Engineer: An isoleucine, ringed by binder side chains, sits at the centre of this site on a Pseudomonadota RusA family crossover junction endodeoxyribonuclease.

The target is: MAKLVEFLMPRMPVSHQCKNKVNKKEWMEYVSSEGVVAWNGQAVITDKKLKFLMVYLADFSMPGDINNFVKPVQDALNEKIYSDDVLIKDVSAHMRFLNEPNDPAGLPDMLGKAIIDGNPCVYVAIYDSIELSEVV

The starting 82-residue minibinder is: MTREEVREALKRIIEENPEDLDEDFLEALDRKIDAGVDSGEPSPYEELVDALWEFVKRVGNVEIFIELRSIIRPLKRAARQQ

In silico complex, binder last:
Amino acid sequence: MAKLVEFLMPRMPVSHQCKNKVNKKEWMEYVSSEGVVAWNGQAVITDKKLKFLMVYLADFSMPGDINNFVKPVQDALNEKIYSDDVLIKDVSAHMRFLNEPNDPAGLPDMLGKAIIDGNPCVYVAIYDSIELSEVV
Amino acid sequence: MTREEVREALKRIIEENPEDLDEDFLEALDRKIDAGVDSGEPSPYEELVDALWEFVKRVGNVEIFIELRSIIRPLKRAARQQ
């Protein structure tokens, strides 16, 4: 399973259910901009299945349901990394508190550094899709 | 916490963790800690975070993240306010 791209955004995400449309738009524009930088001029993916992985490292304040933070990020990357988030067939979404113990083994460098830095952040990685037999 | 107190706390954590680290790595880490603690510029703070992450990877102790954040938080605020 090849990691196609990864990036980390040191900001609190905005929930899909957020009523402030300006905040949601600004968050999605930021995600889009960061995704474009990370994709680094590669052709937009149009015709293969993808796995979307997200980690939200939250501060002490309860951030809500992780499911509500995934969709705006996926939507913000449409036409930037992939043509349509319909290509995403696997989703792995994780919420952790910055103040809880986390095993450093196997963490991407940018995520480990973010844990040390201690700001709320969102980590995104996109892979080729995995076989169903590897999921279950 | 003053910068000197932060420096001492970081060095104690490094010295007290039971791990098999070579002396060259520890000396390089000490230099980055001193530079990050003494600097008011963002780049030396980022280099400190990089070095501490390398240290955490070698030690493998899950609780050290919490200690490191509480110790370096004052340096982070000072670096950002400049």

How do they meet?

Analyst: Every structure and outcome here is predicted, not measured. That isoleucine is I116, within a target site spanning residues 98 to 119. Binder helices 3 and 4 surround it with V49, W53, F65, R69 and I72. Nearby, binder D50 and K57 form salt bridges with target K113 and D109, respectively.

Engineer: Will the binder swaps D50G/V59T/V62P/K76F let it engage the target more strongly?

Analyst: No, less strongly, by prediction. In the baseline, D50 pairs with target K113, V62 rests against the loop from P101 to D103, and K76 hydrogen-bonds to D117 and N119. V59 has no stable contact. The mutant cannot be placed reliably, and no single swap can be blamed.

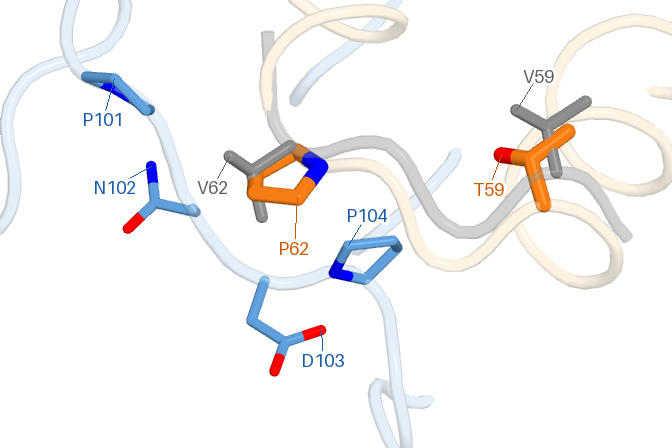
V62P and V59T near target P101 to P104, with old side chains gray, new ones orange and target residues blue. These views use one predicted model apiece and draw its polar contacts as dashes; a bond that most other predictions lack is treated as absent in the text.

Engineer: True or false: L68Q makes this a weaker binder.

Analyst: True, it is predicted to become far weaker. L68, in helix 4, has no lasting target contact, yet glutamine leaves the binding mode uncertain. A hydrophobic side chain here may support the binder's own fold.

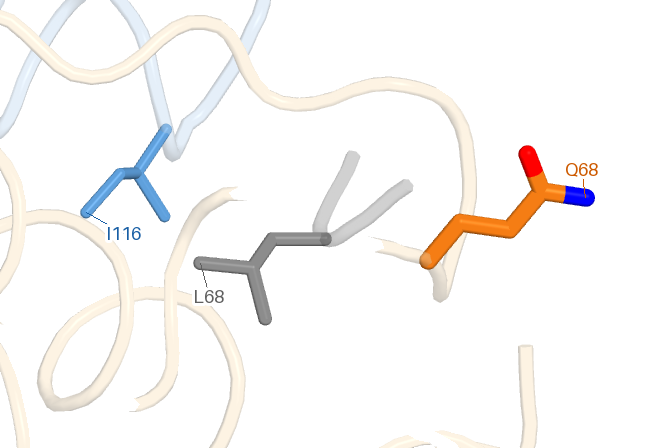
L68Q overlaid on the baseline pose, near target I116.

Engineer: Could F65K boost affinity?

Analyst: No, predicted binding falls sharply. F65, in helix 4, lies against target N102, P104, I115 and I116, while the lysine mutant finds no convincing fit. Burying a charge in this mostly nonpolar patch is probably costly.

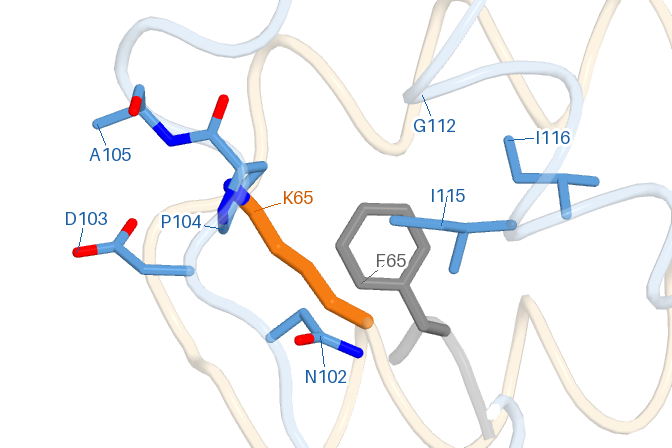
F65K overlaid on the baseline pose, near target N102, P104, I115 and I116.

Engineer: Consider E8A. Does it raise, lower or preserve binding?

Analyst: It raises predicted binding and becomes the baseline. Neither residue at this helix 1 position keeps contact with the target, so the interface offers no explanation. Alanine's preference for helices may help.

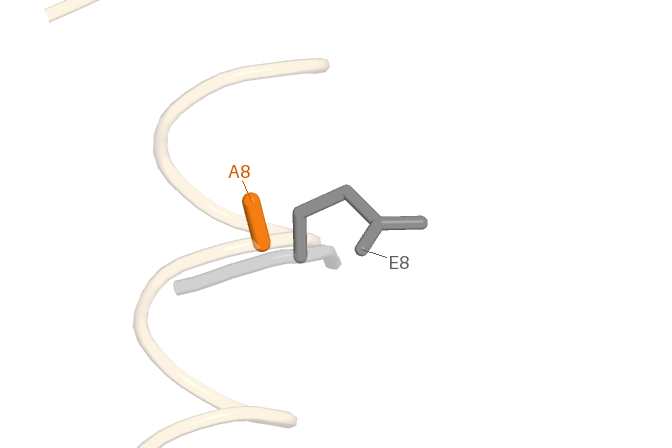
E8A, with no target residue close enough to draw.

Engineer: True or false: N61S would cost some binding.

Analyst: False; it gains binding in the model, and the baseline takes on S61. Both asparagine and serine only graze target P104 from a binder loop, leaving the gain unexplained.

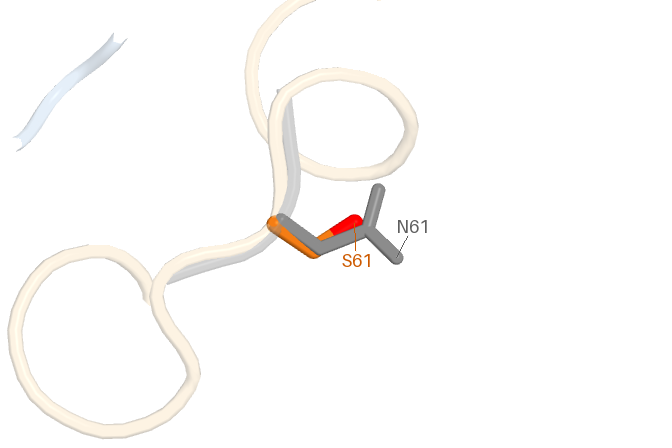
N61S, with no target residue in range.

Engineer: Will I71G strengthen the binder's hold?

Analyst: No, the predicted hold is weaker. Neither residue engages the target steadily, and the drop comes despite new packing between binder L52 and target I116. Glycine may loosen helix 4.

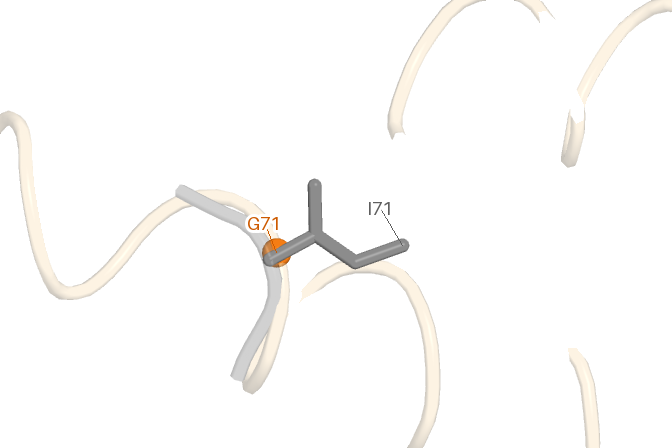
I71G, with no target residue nearby.

Engineer: True or false: K57I/R73F/K76Q weakens binding.

Analyst: True, computed binding is much weaker, and no dependable complex emerges. The swaps remove K57, which pairs with target D109, and K76, which hydrogen-bonds to N119 and the backbone of D117 and G118. R73 has no regular partner. Losing those polar links is a plausible cause, though the effects are not separated.

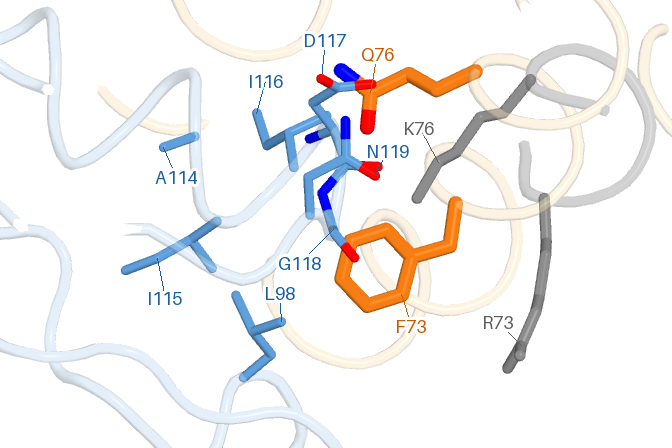
K76Q and R73F overlaid on the baseline pose, near target L98 and A114 to N119.

Engineer: Could D50R improve affinity?

Analyst: No, it is expected to reduce it. From helix 3, arginine still leans on target K113, but aspartate's salt bridge gives way to neighbouring positive charges. A new hydrogen bond from binder R69 to the G118 backbone apparently cannot compensate.

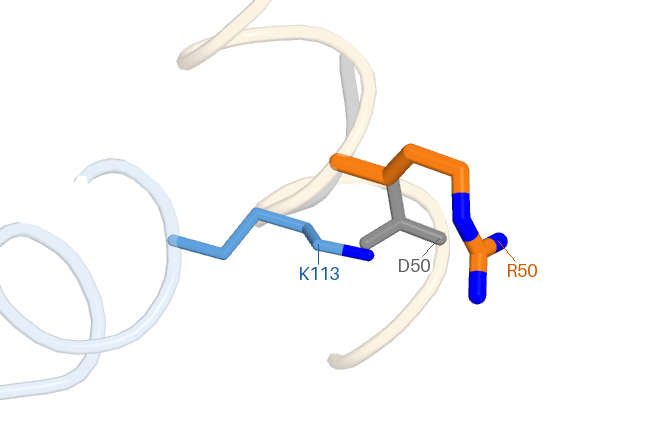
D50R beside target K113.

Engineer: Consider D50K. Does binding rise, fall or hold?

Analyst: It falls in the prediction. Lysine also keeps the packing against K113 and loses the salt bridge. Together, the two mutants suggest that the negative charge is what matters here.

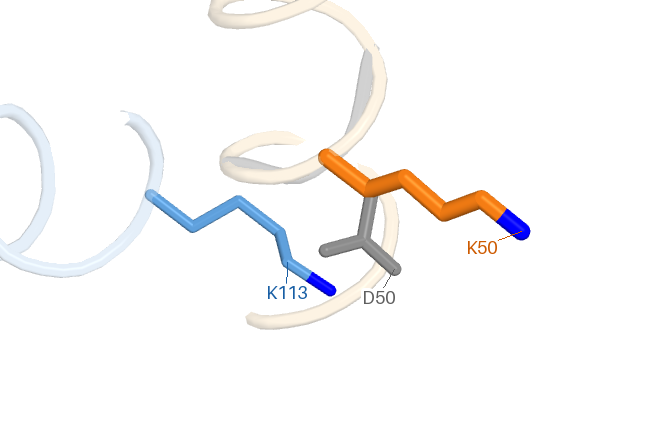
D50K beside target K113.

Engineer: True or false: K57E/I72V/R80K would sacrifice some binding.

Analyst: True, a large loss is predicted. In the baseline, K57 pairs with target D109, I72 touches I116, and R80 pairs with D117. The mutant's placement is too uncertain to read contacts. Glutamate could repel D109, but the two helix 4 swaps may contribute.

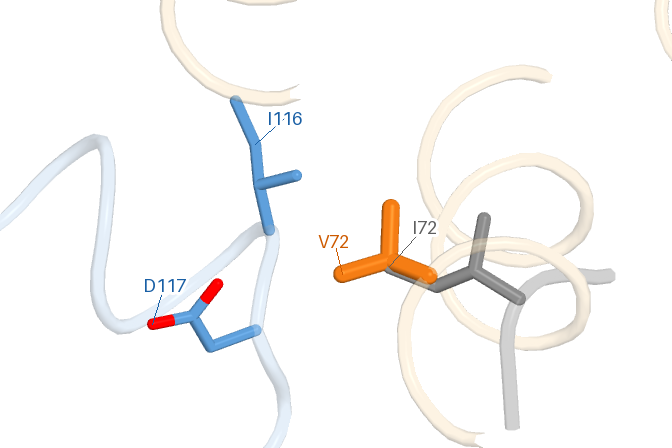
I72V near target I116 and D117.

Engineer: Will I66Y make the binder engage more strongly?

Analyst: No, less strongly, as modelled. I66, in helix 4, rests on target E100 and P101. Tyrosine also reaches N102 and I115 and hydrogen-bonds to E100 and N102, while binder F65 loses its contact with N102. The larger ring may crowd its neighbour, so added contacts need not help.

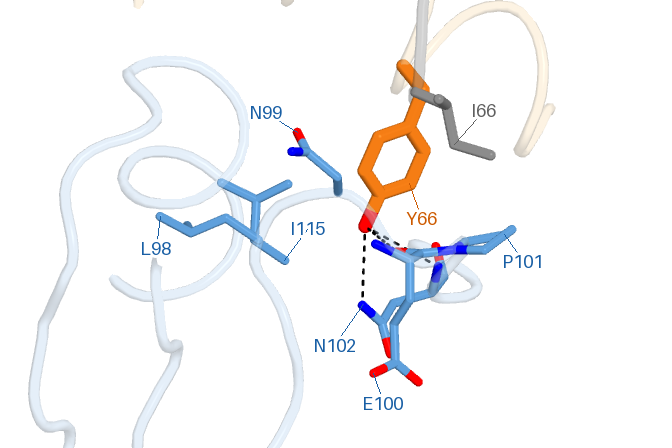
I66Y near target L98 to N102 and I115.

Engineer: True or false: E47D makes it a weaker binder.

Analyst: False; predicted binding barely shifts, and the baseline keeps E47. The swap preserves the charge at a helix 3 position where neither residue has a consistent target partner.

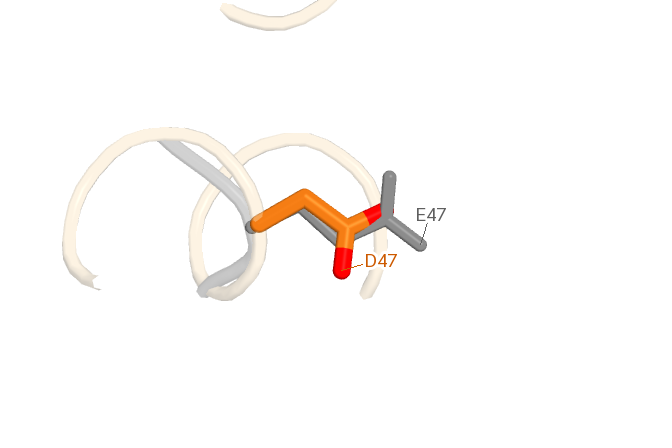
E47D, with no target residue close enough to show.

Engineer: Could G60W boost binding?

Analyst: No, modelled binding is reduced. This loop glycine brushes target P104, whereas tryptophan settles against A105. The loop may need backbone angles that glycine adopts more easily.

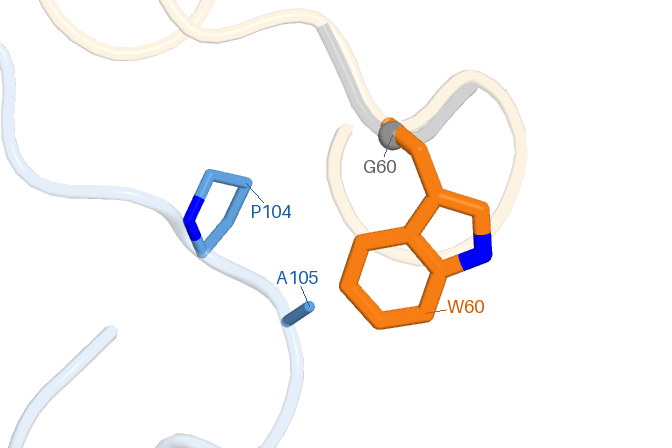
G60W near target P104 and A105.

Engineer: Consider G36A/F65M/L68F. Does it raise, lower or preserve binding?

Analyst: It raises computed binding, and all three swaps enter the baseline. M65 keeps target P104, I115 and I116 but gives up phenylalanine's contacts with N102, L107 and G112. Binder V62 trades D103 for P104. Positions 36, in helix 2, and 68 remain without stable target contacts. Unlike the earlier lysine and glutamine, these swaps keep 65 and 68 hydrophobic, which may be why they are tolerated. Which swap brings the gain is unresolved.

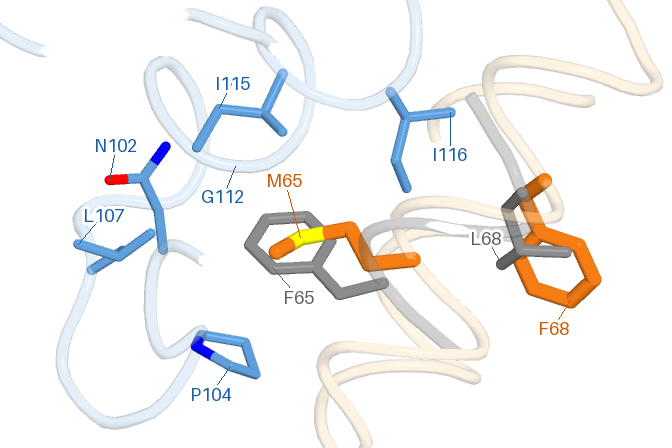
F65M and L68F near target N102, P104, L107, G112, I115 and I116.

Engineer: True or false: S39T/L52M/P74A would cost some binding.

Analyst: True, the model shows a loss. Position 52, in helix 3, meets target I116 with either side chain, while 39 and 74 have no firm contacts before or after. Elsewhere, M65 gains N102 and K76 gains a salt bridge to D117. However, Y45 loses its hydrogen bond to D117, K76 loses its bond to G118, and I72 leaves I116. The helices may sit differently.

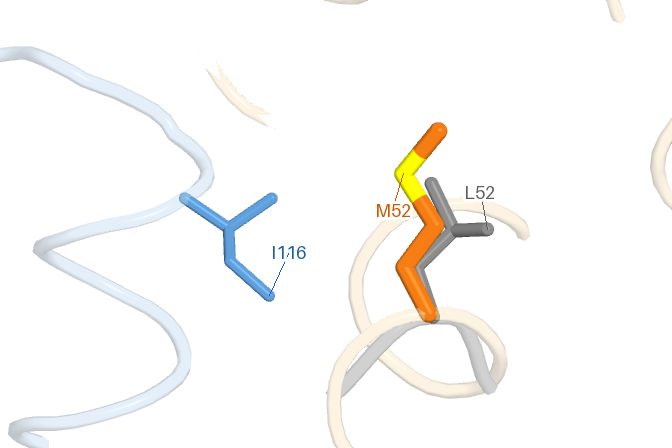
L52M beside target I116.

Engineer: Will W53I/S61Y/K76S tighten binding?

Analyst: No, predicted binding is far weaker, with no trustworthy arrangement. From helix 3, W53 spans target P104, L107, D109, G112, K113 and I116, and hydrogen-bonds to D109. Isoleucine has neither that reach nor that donor. Still, K76's hydrogen bonds and S61's light touch on P104 are also at stake, so the cause is not isolated.

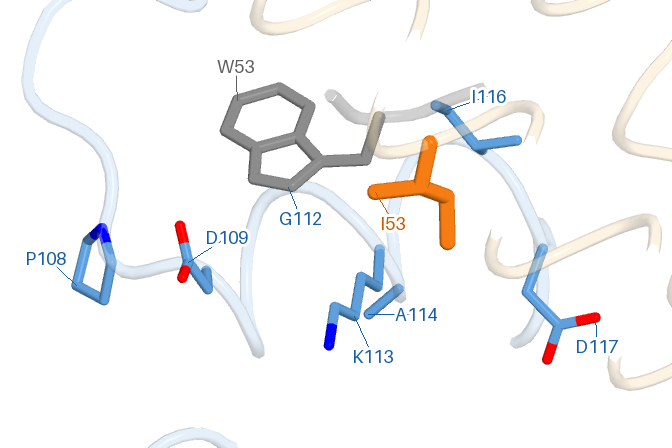
W53I overlaid on the baseline pose, near target D109, G112, K113 and I116.

Engineer: True or false: D50W/G60H/K76P weakens the binder's grip.

Analyst: True, the computed grip is much weaker, and the mutant has no clear docking position. It gives up the acid facing target K113, the glycine near P104 and the lysine bonding to D117 through N119. Proline may also distort helix 4. Any of these could contribute.

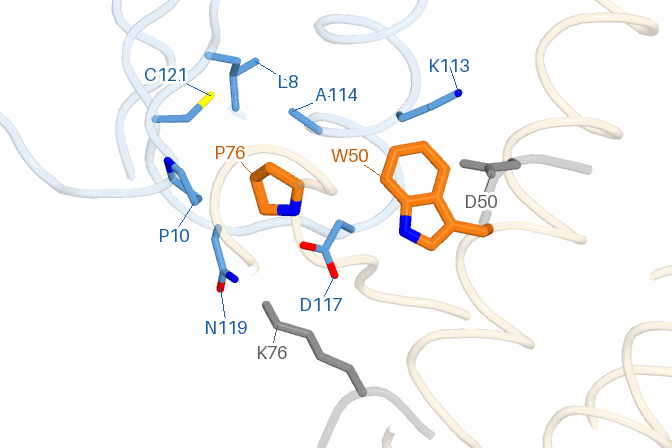
K76P and D50W overlaid on the baseline pose, near target K113, D117 and N119.

Engineer: Could D22S/S39T/E46R/R77E increase affinity?

Analyst: Yes, an increase is predicted, and this becomes the baseline. E46, in helix 3, has no persistent partner, but R46 forms a salt bridge with target D117. The other positions, in a loop and helices 2 and 4, make no steady contact either way. The bridge is an appealing explanation, though no mutant tests it alone.

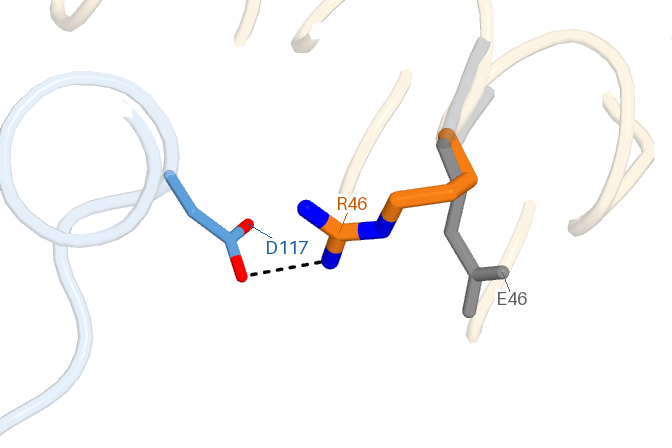
E46R beside target D117.

Engineer: Consider K57M. Does binding rise, fall or hold?

Analyst: It falls steeply in the prediction. Methionine only skims target D109, where lysine forms a salt bridge from helix 3. Binder M65 also loses I116, while E54 no longer sits near the like charge of D109. Since methionine is similar to lysine in size, the missing charge is the likely cause, consistent with the mutants containing K57I and K57E.

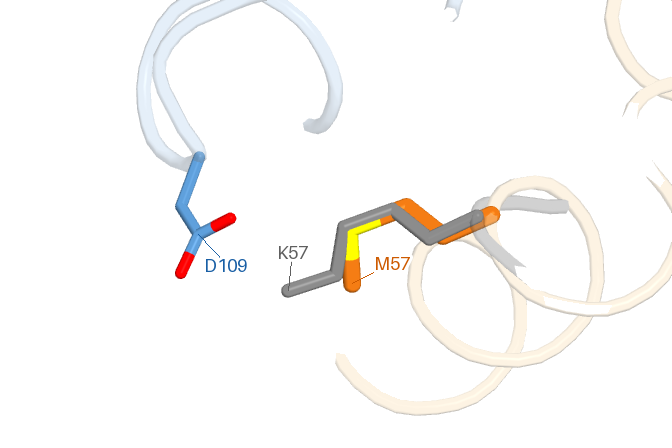
K57M beside target D109.

Engineer: Which design comes out best overall?

Analyst: The one carrying E8A/D22S/G36A/S39T/E46R/N61S/F65M/L68F/R77E. It is predicted to bind far better than the start, with a confidently modelled interface.

Its sequence is: MTREEVRAALKRIIEENPEDLSEDFLEALDRKIDAAVDTGEPSPYRELVDALWEFVKRVGSVEIMIEFRSIIRPLKEAARQQ

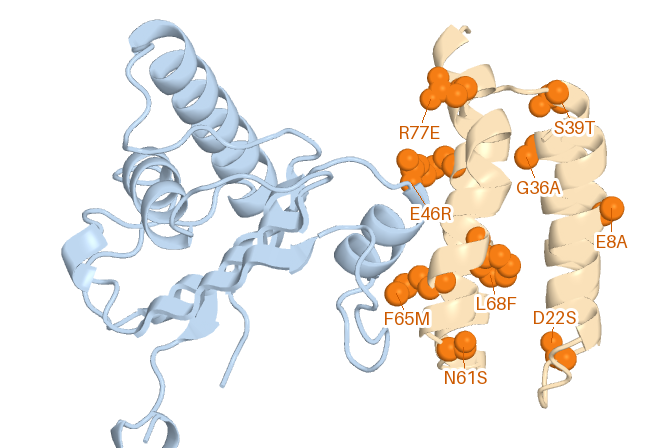
The final complex, with the target pale blue, the binder pale orange and side chains that differ from the start as orange spheres.

Engineer: So what does this target want from a binder?

Analyst: The predictions favor a hydrophobic centre covering target P104, I115 and I116. Binder W53 provides a broad ring, supported by V49, V56, V62, I72 and methionine or phenylalanine at 65. Around it they favor complementary charges: positive at 57 for target D109, negative at 50 for K113 and, less certainly, arginine at 46 for D117. Binder Y45, R69 and K76 supply hydrogen bonds at the rim, though none is tested alone.

They also favor a hydrophobic residue at 68, alanine at 8 and serine at 61, despite little or no target contact. They weigh against removing the charge at 57, reversing it at 50, placing lysine at 65 or glycine at 71, and adding bulky rings at 60 or 66.